# Reading a nanobody's interface with an Xre family antitoxin

The starting design is a 116-residue nanobody that sits against a largely helical face of its target, the Xre family antitoxin component of a toxin-antitoxin system from Bacillota. All structures and outcomes here are computed, so experiments might tell a different story.

Target sequence: MTDEYLLNNKIKDSGYRLGYLAGKLNLSRAGLYNKINGKTEFLASEIQALSDILKLDGKEREEIFFNKKVDKLSTN

Starting design: QLQLVESGGGLVQAGGSLRLSCTASGSSNHMGWFRQGPGKEREFVAVINLVRGRTYYVDSVKGRFTISRDNAKNTLYLQMNSLKSEDTAVYYCAAMEIGDRVEDYWGKGTRVTVSS

Predicted starting complex, target first:
């Protein structure tokens, strides 16, 4: 389960443009936009590529892409 | 440039309630609340993913605080119940816009004081 807020903070801090990241992931800009907003899931290869580009360590990768706390179990 | 204006802060007794509001000048992908207590660093309180409607809270406020959005008024709310003295802080509205780049924007803050 992807923590979109944490991911987008990393993208913000990187300064990379969305078009650049999309190209690196072999995605359209719209495809990446949907993934970083949680409309579609990332592929394993995309997770690895993003981790490399954003220089995420193992804890950051786990918190962002494999976060068990992203469940909607409470009221909104 | 996205502008955010908070309101609703004030003095409240412990156990009481307040509702904060944040009016945004435009749309964004995420909106949330952060706070900074006396002598502390700014900390995350709550965020809503406006695309999916997902919400996230810091553990210390779960069950007591509720984040919500009125899309028609472009207004974000934070309903704060069962307030504690530890909730005393300046509360900041934040927004994240995902366009050509990911950028964040911050309000000037609204002060909440919880007296015992």
């Amino acid at each position: 389960m992807t923590d979109e807020y944490l991911l987008n903070n990393k993208i913000k801090d990187s300064g990379y443009r969305l078009g650049y990241l999309a190209g690196k992931l072999n995605l359209s800009r719209a495809g990446l936009y949907n993934k970083i907003n949680g409309k579609t899931e990332f592929l394993a290869s995309e997770i690895q590529a993003l981790s490399d580009i954003l220089k995420l360590d193992g804890k950051e990768r786990e918190e962002i892409f494999f976060n068990k706390k992203v469940d909607k179990l409470s009221t909104n | 440039q996205l502008q955010l204006v908070e309101s609703g802060g004030g003095l409240v007794q412990a156990g009481g309630s307040l509702r904060l509001s944040c009016t945004a000048s435009g749309s964004s992908n995420h909106m949330g609340w952060f706070r900074q207590g006396p002598g502390k660093e700014r900390e995350f309180v709550a965020v809503i993913n406006l695309v999916r409607g997902r919400t996230y809270y810091v553990d210390s406020v779960k069950g007591r605080f509720t984040i919500s959005r009125d899309n028609a008024k472009n207004t974000l709310y934070l309903q704060m119940n069962s307030l504690k003295s530890e909730d005393t802080a300046v509360y900041y509205c934040a927004a994240m816009e995902i366009g050509d780049r990911v950028e964040d924007y911050w309000g000037k803050g609204t002060r909440v004081t919880v007296s015992s």

Residues are numbered sequentially along each chain, without an antibody numbering scheme. Of the nanobody's three binding loops, CDR3 lays Met96, Ile98 and Val102 against target helices, touching Tyr5, Asn8, Ile11, Leu18, Tyr33 and Ile36, among others. CDR1 reaches target Glu4, Tyr5, Asn8 and Tyr33, while CDR2 meets target Glu4 and the stretch from Asn37 to Lys39.

Each round mutates the parent sequence, meaning the best nanobody so far, and is compared with it.

## Round 1

Q: What does Asn49Asp do in CDR2?

A: Predicted affinity falls sharply, and the parent sequence stays. Binder Asn49 hydrogen bonds to the backbone of target Asn37, whereas the variant cannot be placed reliably. Aspartate has a similar shape but is charged and lacks the amide's hydrogen bond donor, which this site may need.

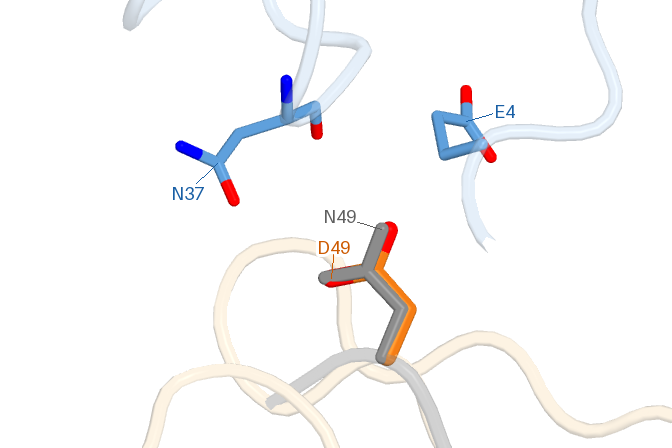
Asn49Asp laid onto the parent's pose near target Glu4 and Asn37, with the old side chain gray, the new one orange and target residues blue. These views use one predicted model apiece and draw its polar contacts as dashes; the text counts only contacts that most of the models share.

## Round 2

Q: How does Arg54Gln+Asp104Gln fare?

A: It is predicted to bind better and becomes the parent sequence. Binder Arg54 and Asp104 form salt bridges with target Glu4 and Lys12, respectively, and both bridges go. Gln54 only grazes target Lys72, while Gln104 still rests against target Lys12 and adds a hydrogen bond to target Tyr5. That bond may outweigh the lost charge pairs, but neither mutation can be credited alone.

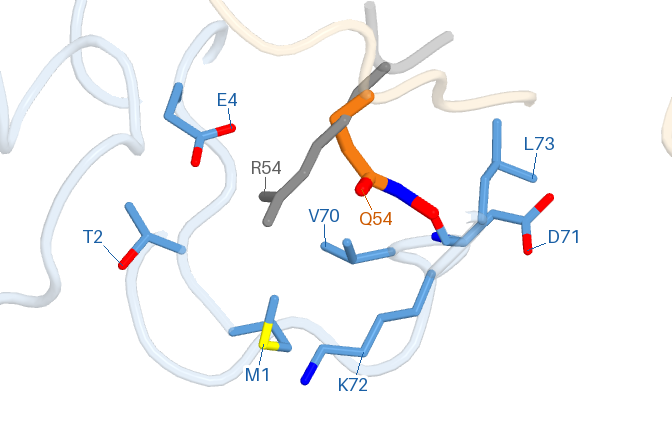
Arg54Gln, with target residues including Glu4, Val70 and Lys72.

## Round 3

Q: What follows from Gln54Trp+Arg101Gln?

A: The pair is expected to hurt and is dropped. Binder Trp54 trades a glancing contact with target Lys72 for packing against Met1 and Val70. Gln101 keeps arginine's contacts with target Arg17 and the Gly15 backbone while removing a close pairing of positive charges. Binder Arg52 also gains a salt bridge to target Glu41. These changes look favorable, so the contacts leave the result unexplained.

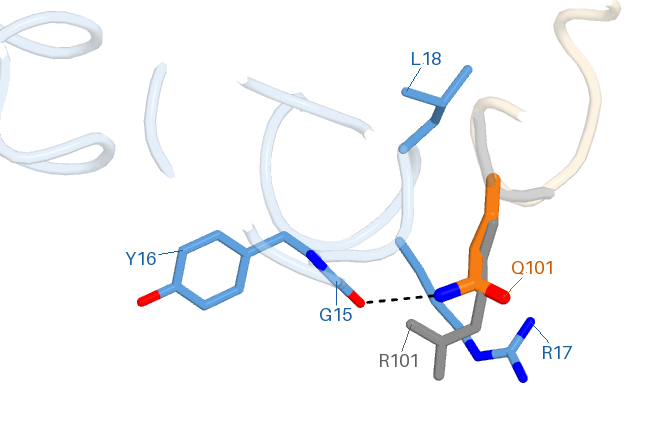
Arg101Gln beside target Gly15, Tyr16, Arg17 and Leu18.

## Round 4

Q: What is the effect of Val51Leu in CDR2?

A: The variant is less likely to bind, by the model, so valine stays. Binder Val51 touches both target Asn37 and Lys39, but leucine touches only Asn37. The shorter side chain, branched close to the backbone, probably fits better where this target helix gives way to a loop.

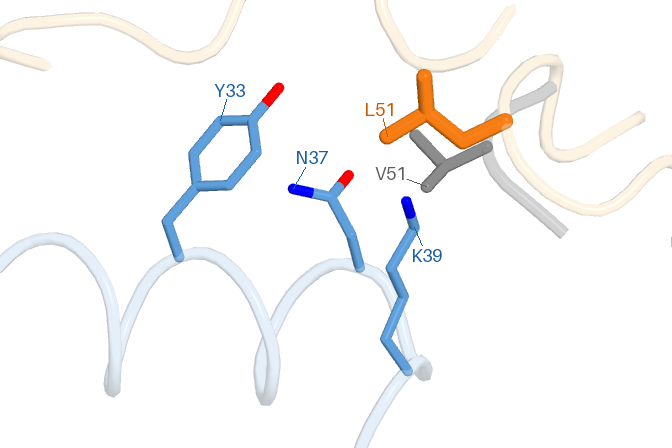
Val51Leu with target Tyr33, Asn37 and Lys39.

## Round 5

Q: How does CDR3 respond to Arg101Tyr+Val102Tyr?

A: The pair is predicted to be very damaging and is set aside. In the parent sequence, Arg101 contacts target Gly15 and Arg17, and Val102 nestles among target Asn8, Ile11 and Lys12. No dependable pose emerges with the tyrosines. The rings may be too bulky here, though this round cannot separate their effects.

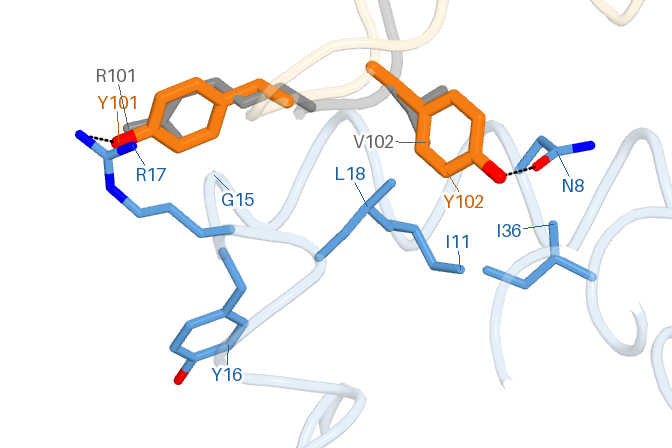
Arg101Tyr+Val102Tyr, with target residues including Asn8, Ile11, Gly15 and Arg17.

## Round 6

Q: What happens with Ile98His?

A: The design is predicted to bind far worse, and isoleucine is kept. Binder Ile98 lies on a hydrophobic patch made of target Leu18, Tyr33 and Ile36. The histidine variant has no trustworthy placement, plausibly because a flat, polar ring is a poor match for that greasy surface.

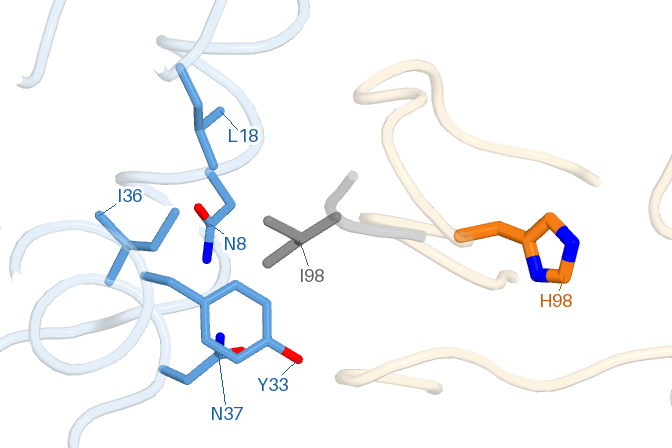
Ile98His laid onto the parent's pose, near target Leu18, Tyr33 and Ile36.

## Round 7

Q: Where does Asn49Gly+Gly99Leu leave the design?

A: Predicted affinity falls, and neither mutation is kept. Glycine at binder position 49 gives up the hydrogen bond to the backbone of target Asn37. Leu99, like the glycine it replaces, merely brushes target Leu18, while binder His30 gains contact with target Glu4. The missing bond is a likely cost, although altered flexibility in either loop could contribute.

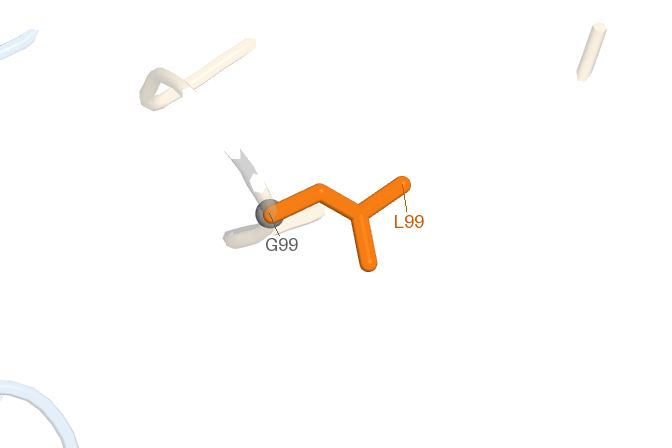
Gly99Leu, with no target residue near enough to be drawn.

## Round 8

Q: What does Val102Tyr do by itself?

A: It makes binding much less likely, by the model, and is dropped. Binder Val102 fits against Asn8, Ile11 and Lys12 on one side of a target helix, and with tyrosine the complex cannot be modelled with confidence. This mutation alone could account for round 5, though that does not show Arg101Tyr to be harmless.

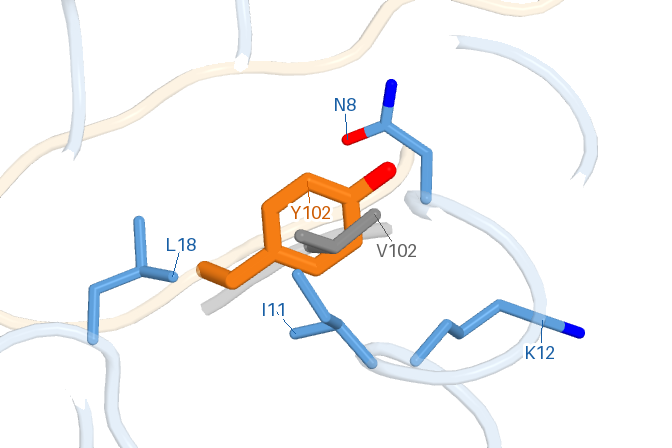
Val102Tyr with target Asn8, Ile11, Lys12 and Leu18.

## Round 9

Q: How does Val102Gln compare with the parent sequence?

A: Predicted affinity drops steeply, so valine remains. Its packing against target Asn8, Ile11 and Lys12 again gives way to an uncertain pose. Glutamine is slimmer than tyrosine, so ring bulk cannot be the whole explanation. The site seems to favor a side chain that is both compact and nonpolar.

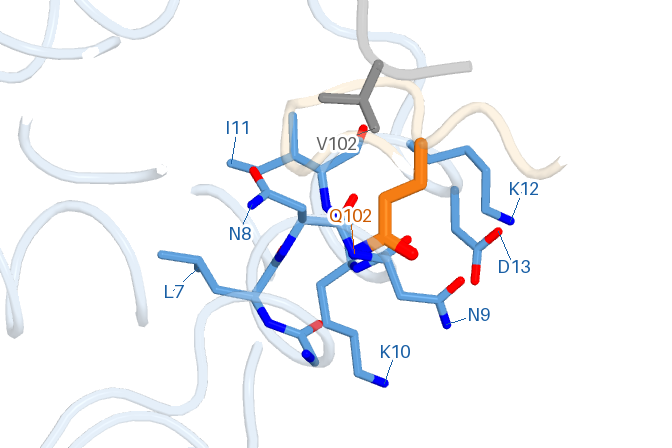
Val102Gln laid onto the parent's pose, beside target residues Leu6 through Asp13.

## Round 10

Q: What comes of Arg52Ile in CDR2?

A: It is predicted to be advantageous and joins the parent sequence. Binder Arg52 at this stage forms a salt bridge with target Glu4 and touches Gly38. Isoleucine loses the bridge but lies against both Gly38 and Lys39 of the target loop. Packing there may be worth more than a charge pair that must compete with water.

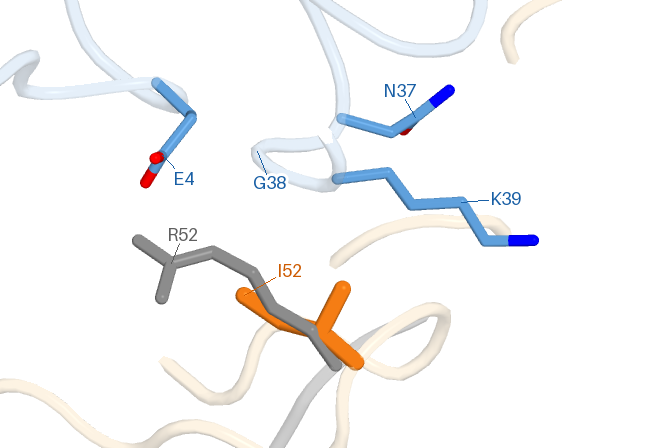
Arg52Ile with target Glu4, Asn37, Gly38 and Lys39.

## Round 11

Q: What does Gln104Trp do near the end of CDR3?

A: It is expected to hurt badly, and glutamine is retained. Tryptophan touches target Tyr5 and Lys12 and hydrogen bonds to Asn9, but glutamine's bond to Tyr5 disappears. Binder Met96 also loses contact with target Asn9. The large ring may disturb a well-fitted arrangement even as it makes contacts of its own.

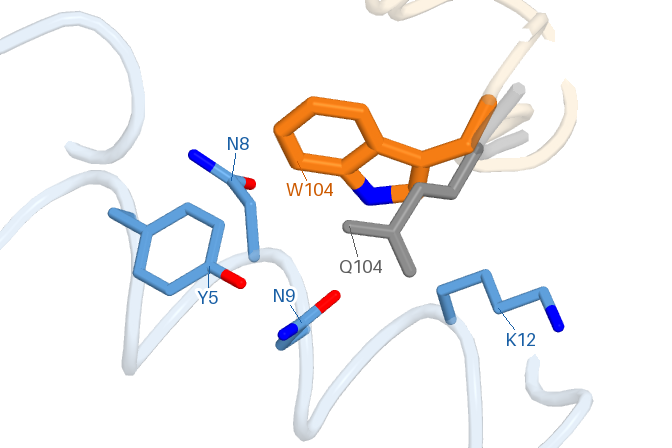
Gln104Trp with target Tyr5, Asn8, Asn9 and Lys12.

## Round 12

Q: How does the design take Val47Trp?

A: The mutation is predicted to be tolerated, with little change, and the parent sequence stands. Either side chain at binder position 47 rests on target Tyr5, while in the variant binder Asn29 loses its hydrogen bond to target Tyr33. There appears to be room for a ring, but no net reward.

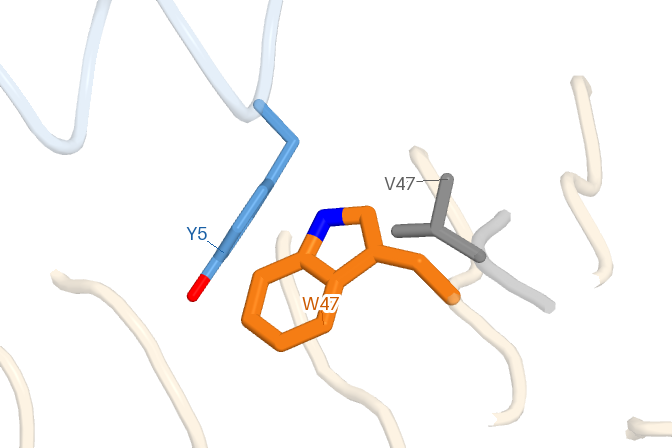
Val47Trp next to target Tyr5.

## Round 13

Q: What is the result of Tyr56Gln+Val102Asp?

A: The variant is predicted to bind much worse and is discarded. In the parent sequence, Tyr56 hydrogen bonds to target Glu4 and Val102 sits against target Asn8, Ile11 and Lys12. The variant finds no convincing pose. A charge beside target Ile11 is a plausible cause, given rounds 8 and 9, but the share due to Tyr56Gln is unknown.

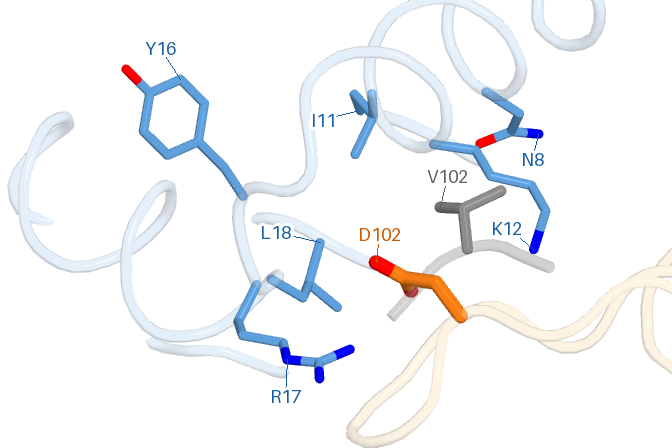
Val102Asp, with target residues including Asn8, Ile11 and Lys12.

## Round 14

Q: What does Asn49Gln change?

A: Predicted affinity falls a long way, and asparagine stays. Glutamine keeps the bond to the backbone of target Asn37 and adds further hydrogen bonding and packing with that residue. However, binder His30 loses its own bond to Asn37, and binder Tyr56 comes to touch target Val70. The extra length may shift neighboring residues, though the contacts hardly explain so large a loss.

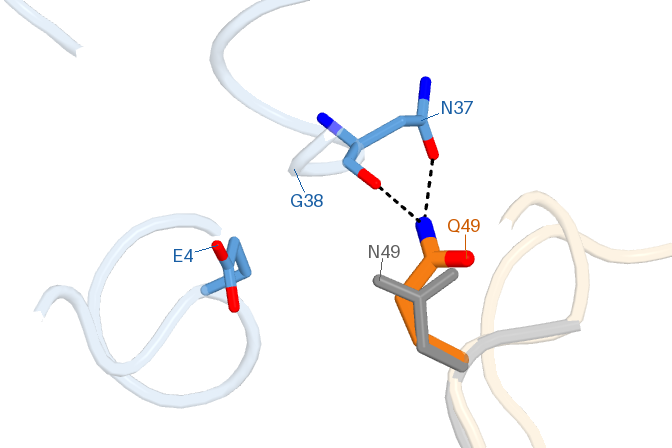
Asn49Gln with target Glu4, Asn37 and Gly38.

## Round 15

Q: How does Ile52Glu turn out?

A: It is less likely to bind, by the model, and is not carried forward. Glutamate touches target Gly38 and Lys39 as isoleucine does, but forms no salt bridge with the lysine. Binder His30 gains a hydrogen bond to target Asn8. With both arginine and glutamate trailing isoleucine, this position seems to prefer nonpolar packing to either charge.

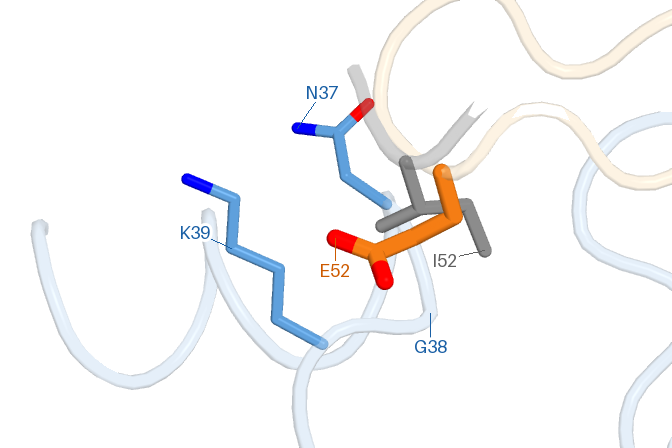
Ile52Glu with target Asn37, Gly38 and Lys39.

## Round 16

Q: What happens with Glu103Trp in CDR3?

A: It is predicted to be severely damaging, so glutamate is kept. Binder Glu103 has no lasting contact with the target, yet the variant cannot be positioned reliably. Direct contacts do not explain this. Loop shape or overall charge may be involved.

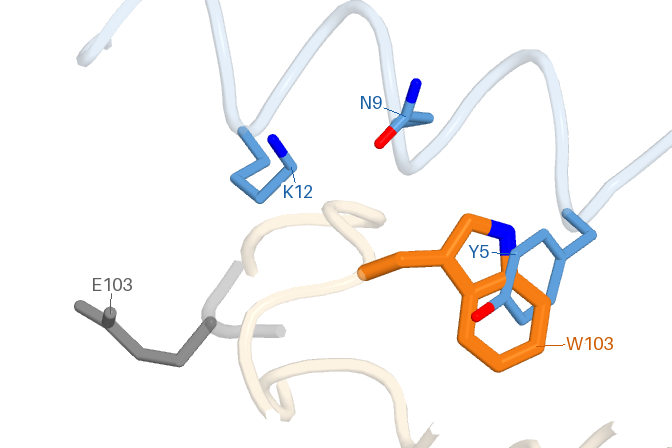
Glu103Trp laid onto the parent's pose, with target Tyr5, Asn9 and Lys12.

## Round 17

Q: What is the effect of His30Phe in CDR1?

A: Predicted affinity rises, and the variant becomes the parent sequence. Binder His30 touches target Tyr5 and hydrogen bonds to Asn37. Phenylalanine lies against both target Glu4 and Tyr5, while neighboring binder Asn29 picks up a bond to target Asn37. The gain may come from broader ring packing with that target residue still given a polar partner.

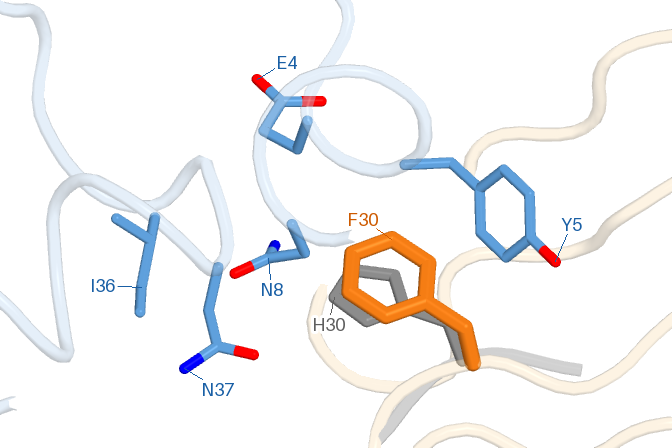
His30Phe, with target residues including Glu4, Tyr5 and Asn37.

## Round 18

Q: How does Met96Leu fare?

A: Predicted affinity is about the same, and methionine stays. Binder Met96 touches target Tyr5, Asn8 and Asn9, whereas leucine reaches only the first two. Elsewhere, binder Tyr56 gains contact with target Lys72 and binder Gln104 hydrogen bonds to target Lys12, which may offset the shorter reach.

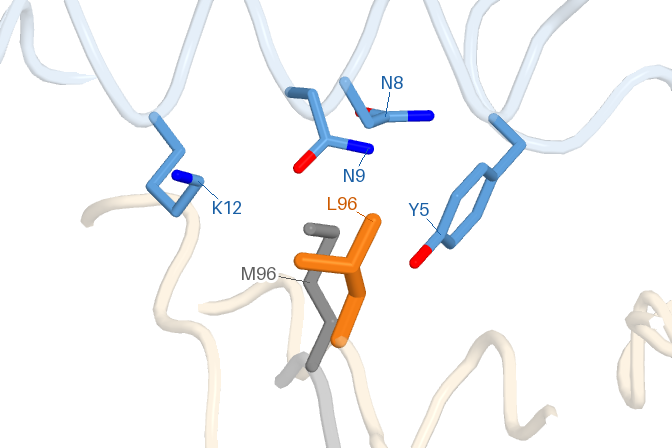
Met96Leu with target Tyr5, Asn8, Asn9 and Lys12.

## The best design and what the target favors

The best of the series carries His30Phe+Arg52Ile+Arg54Gln+Asp104Gln. It is predicted to bind far better than the starting design, and its interface is modelled with confidence.

Final design: QLQLVESGGGLVQAGGSLRLSCTASGSSNFMGWFRQGPGKEREFVAVINLVIGQTYYVDSVKGRFTISRDNAKNTLYLQMNSLKSEDTAVYYCAAMEIGDRVEQYWGKGTRVTVSS

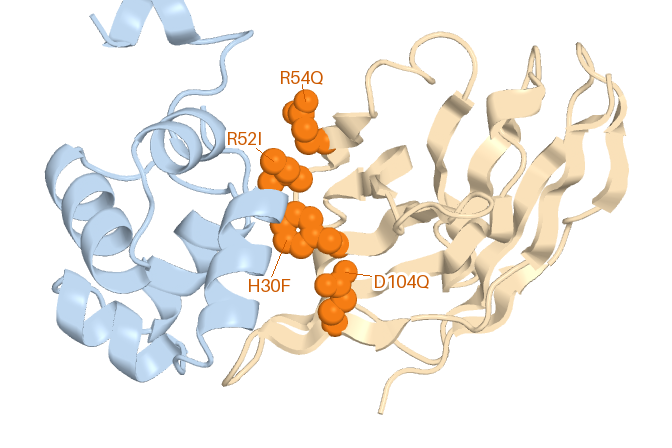
The whole final complex, with the target pale blue, the binder pale orange and side chains that differ from the start as orange spheres.

The predictions favor compact hydrophobic side chains against the target's helices: binder Ile98 on target Leu18, Tyr33 and Ile36, and binder Val102 among target Asn8, Ile11 and Lys12. Target Tyr5 is surrounded by binder Phe30, Phe34, Val47 and Met96. Here phenylalanine is preferred to histidine at 30, while tryptophan at 47 or leucine at 96 is tolerated. Along target Asn37 to Lys39, the model prefers the branched, nonpolar binder residues Val51 and Ile52.

Around this packing, the predictions favor neutral amides of suitable length: binder Asn49 bonding to the backbone of target Asn37, and binder Gln104 to target Tyr5. Binder Asn29, Tyr56 and Asp100 supply further polar contacts, though none is varied alone.

The changes to avoid, by the model, are histidine at binder position 98, larger or polar side chains at 102, a longer or charged one at 49, leucine at 51, charge at 52, and tryptophan at 103 or 104. On this surface, predicted binding seems to depend more on close fit than on extra contacts or salt bridges.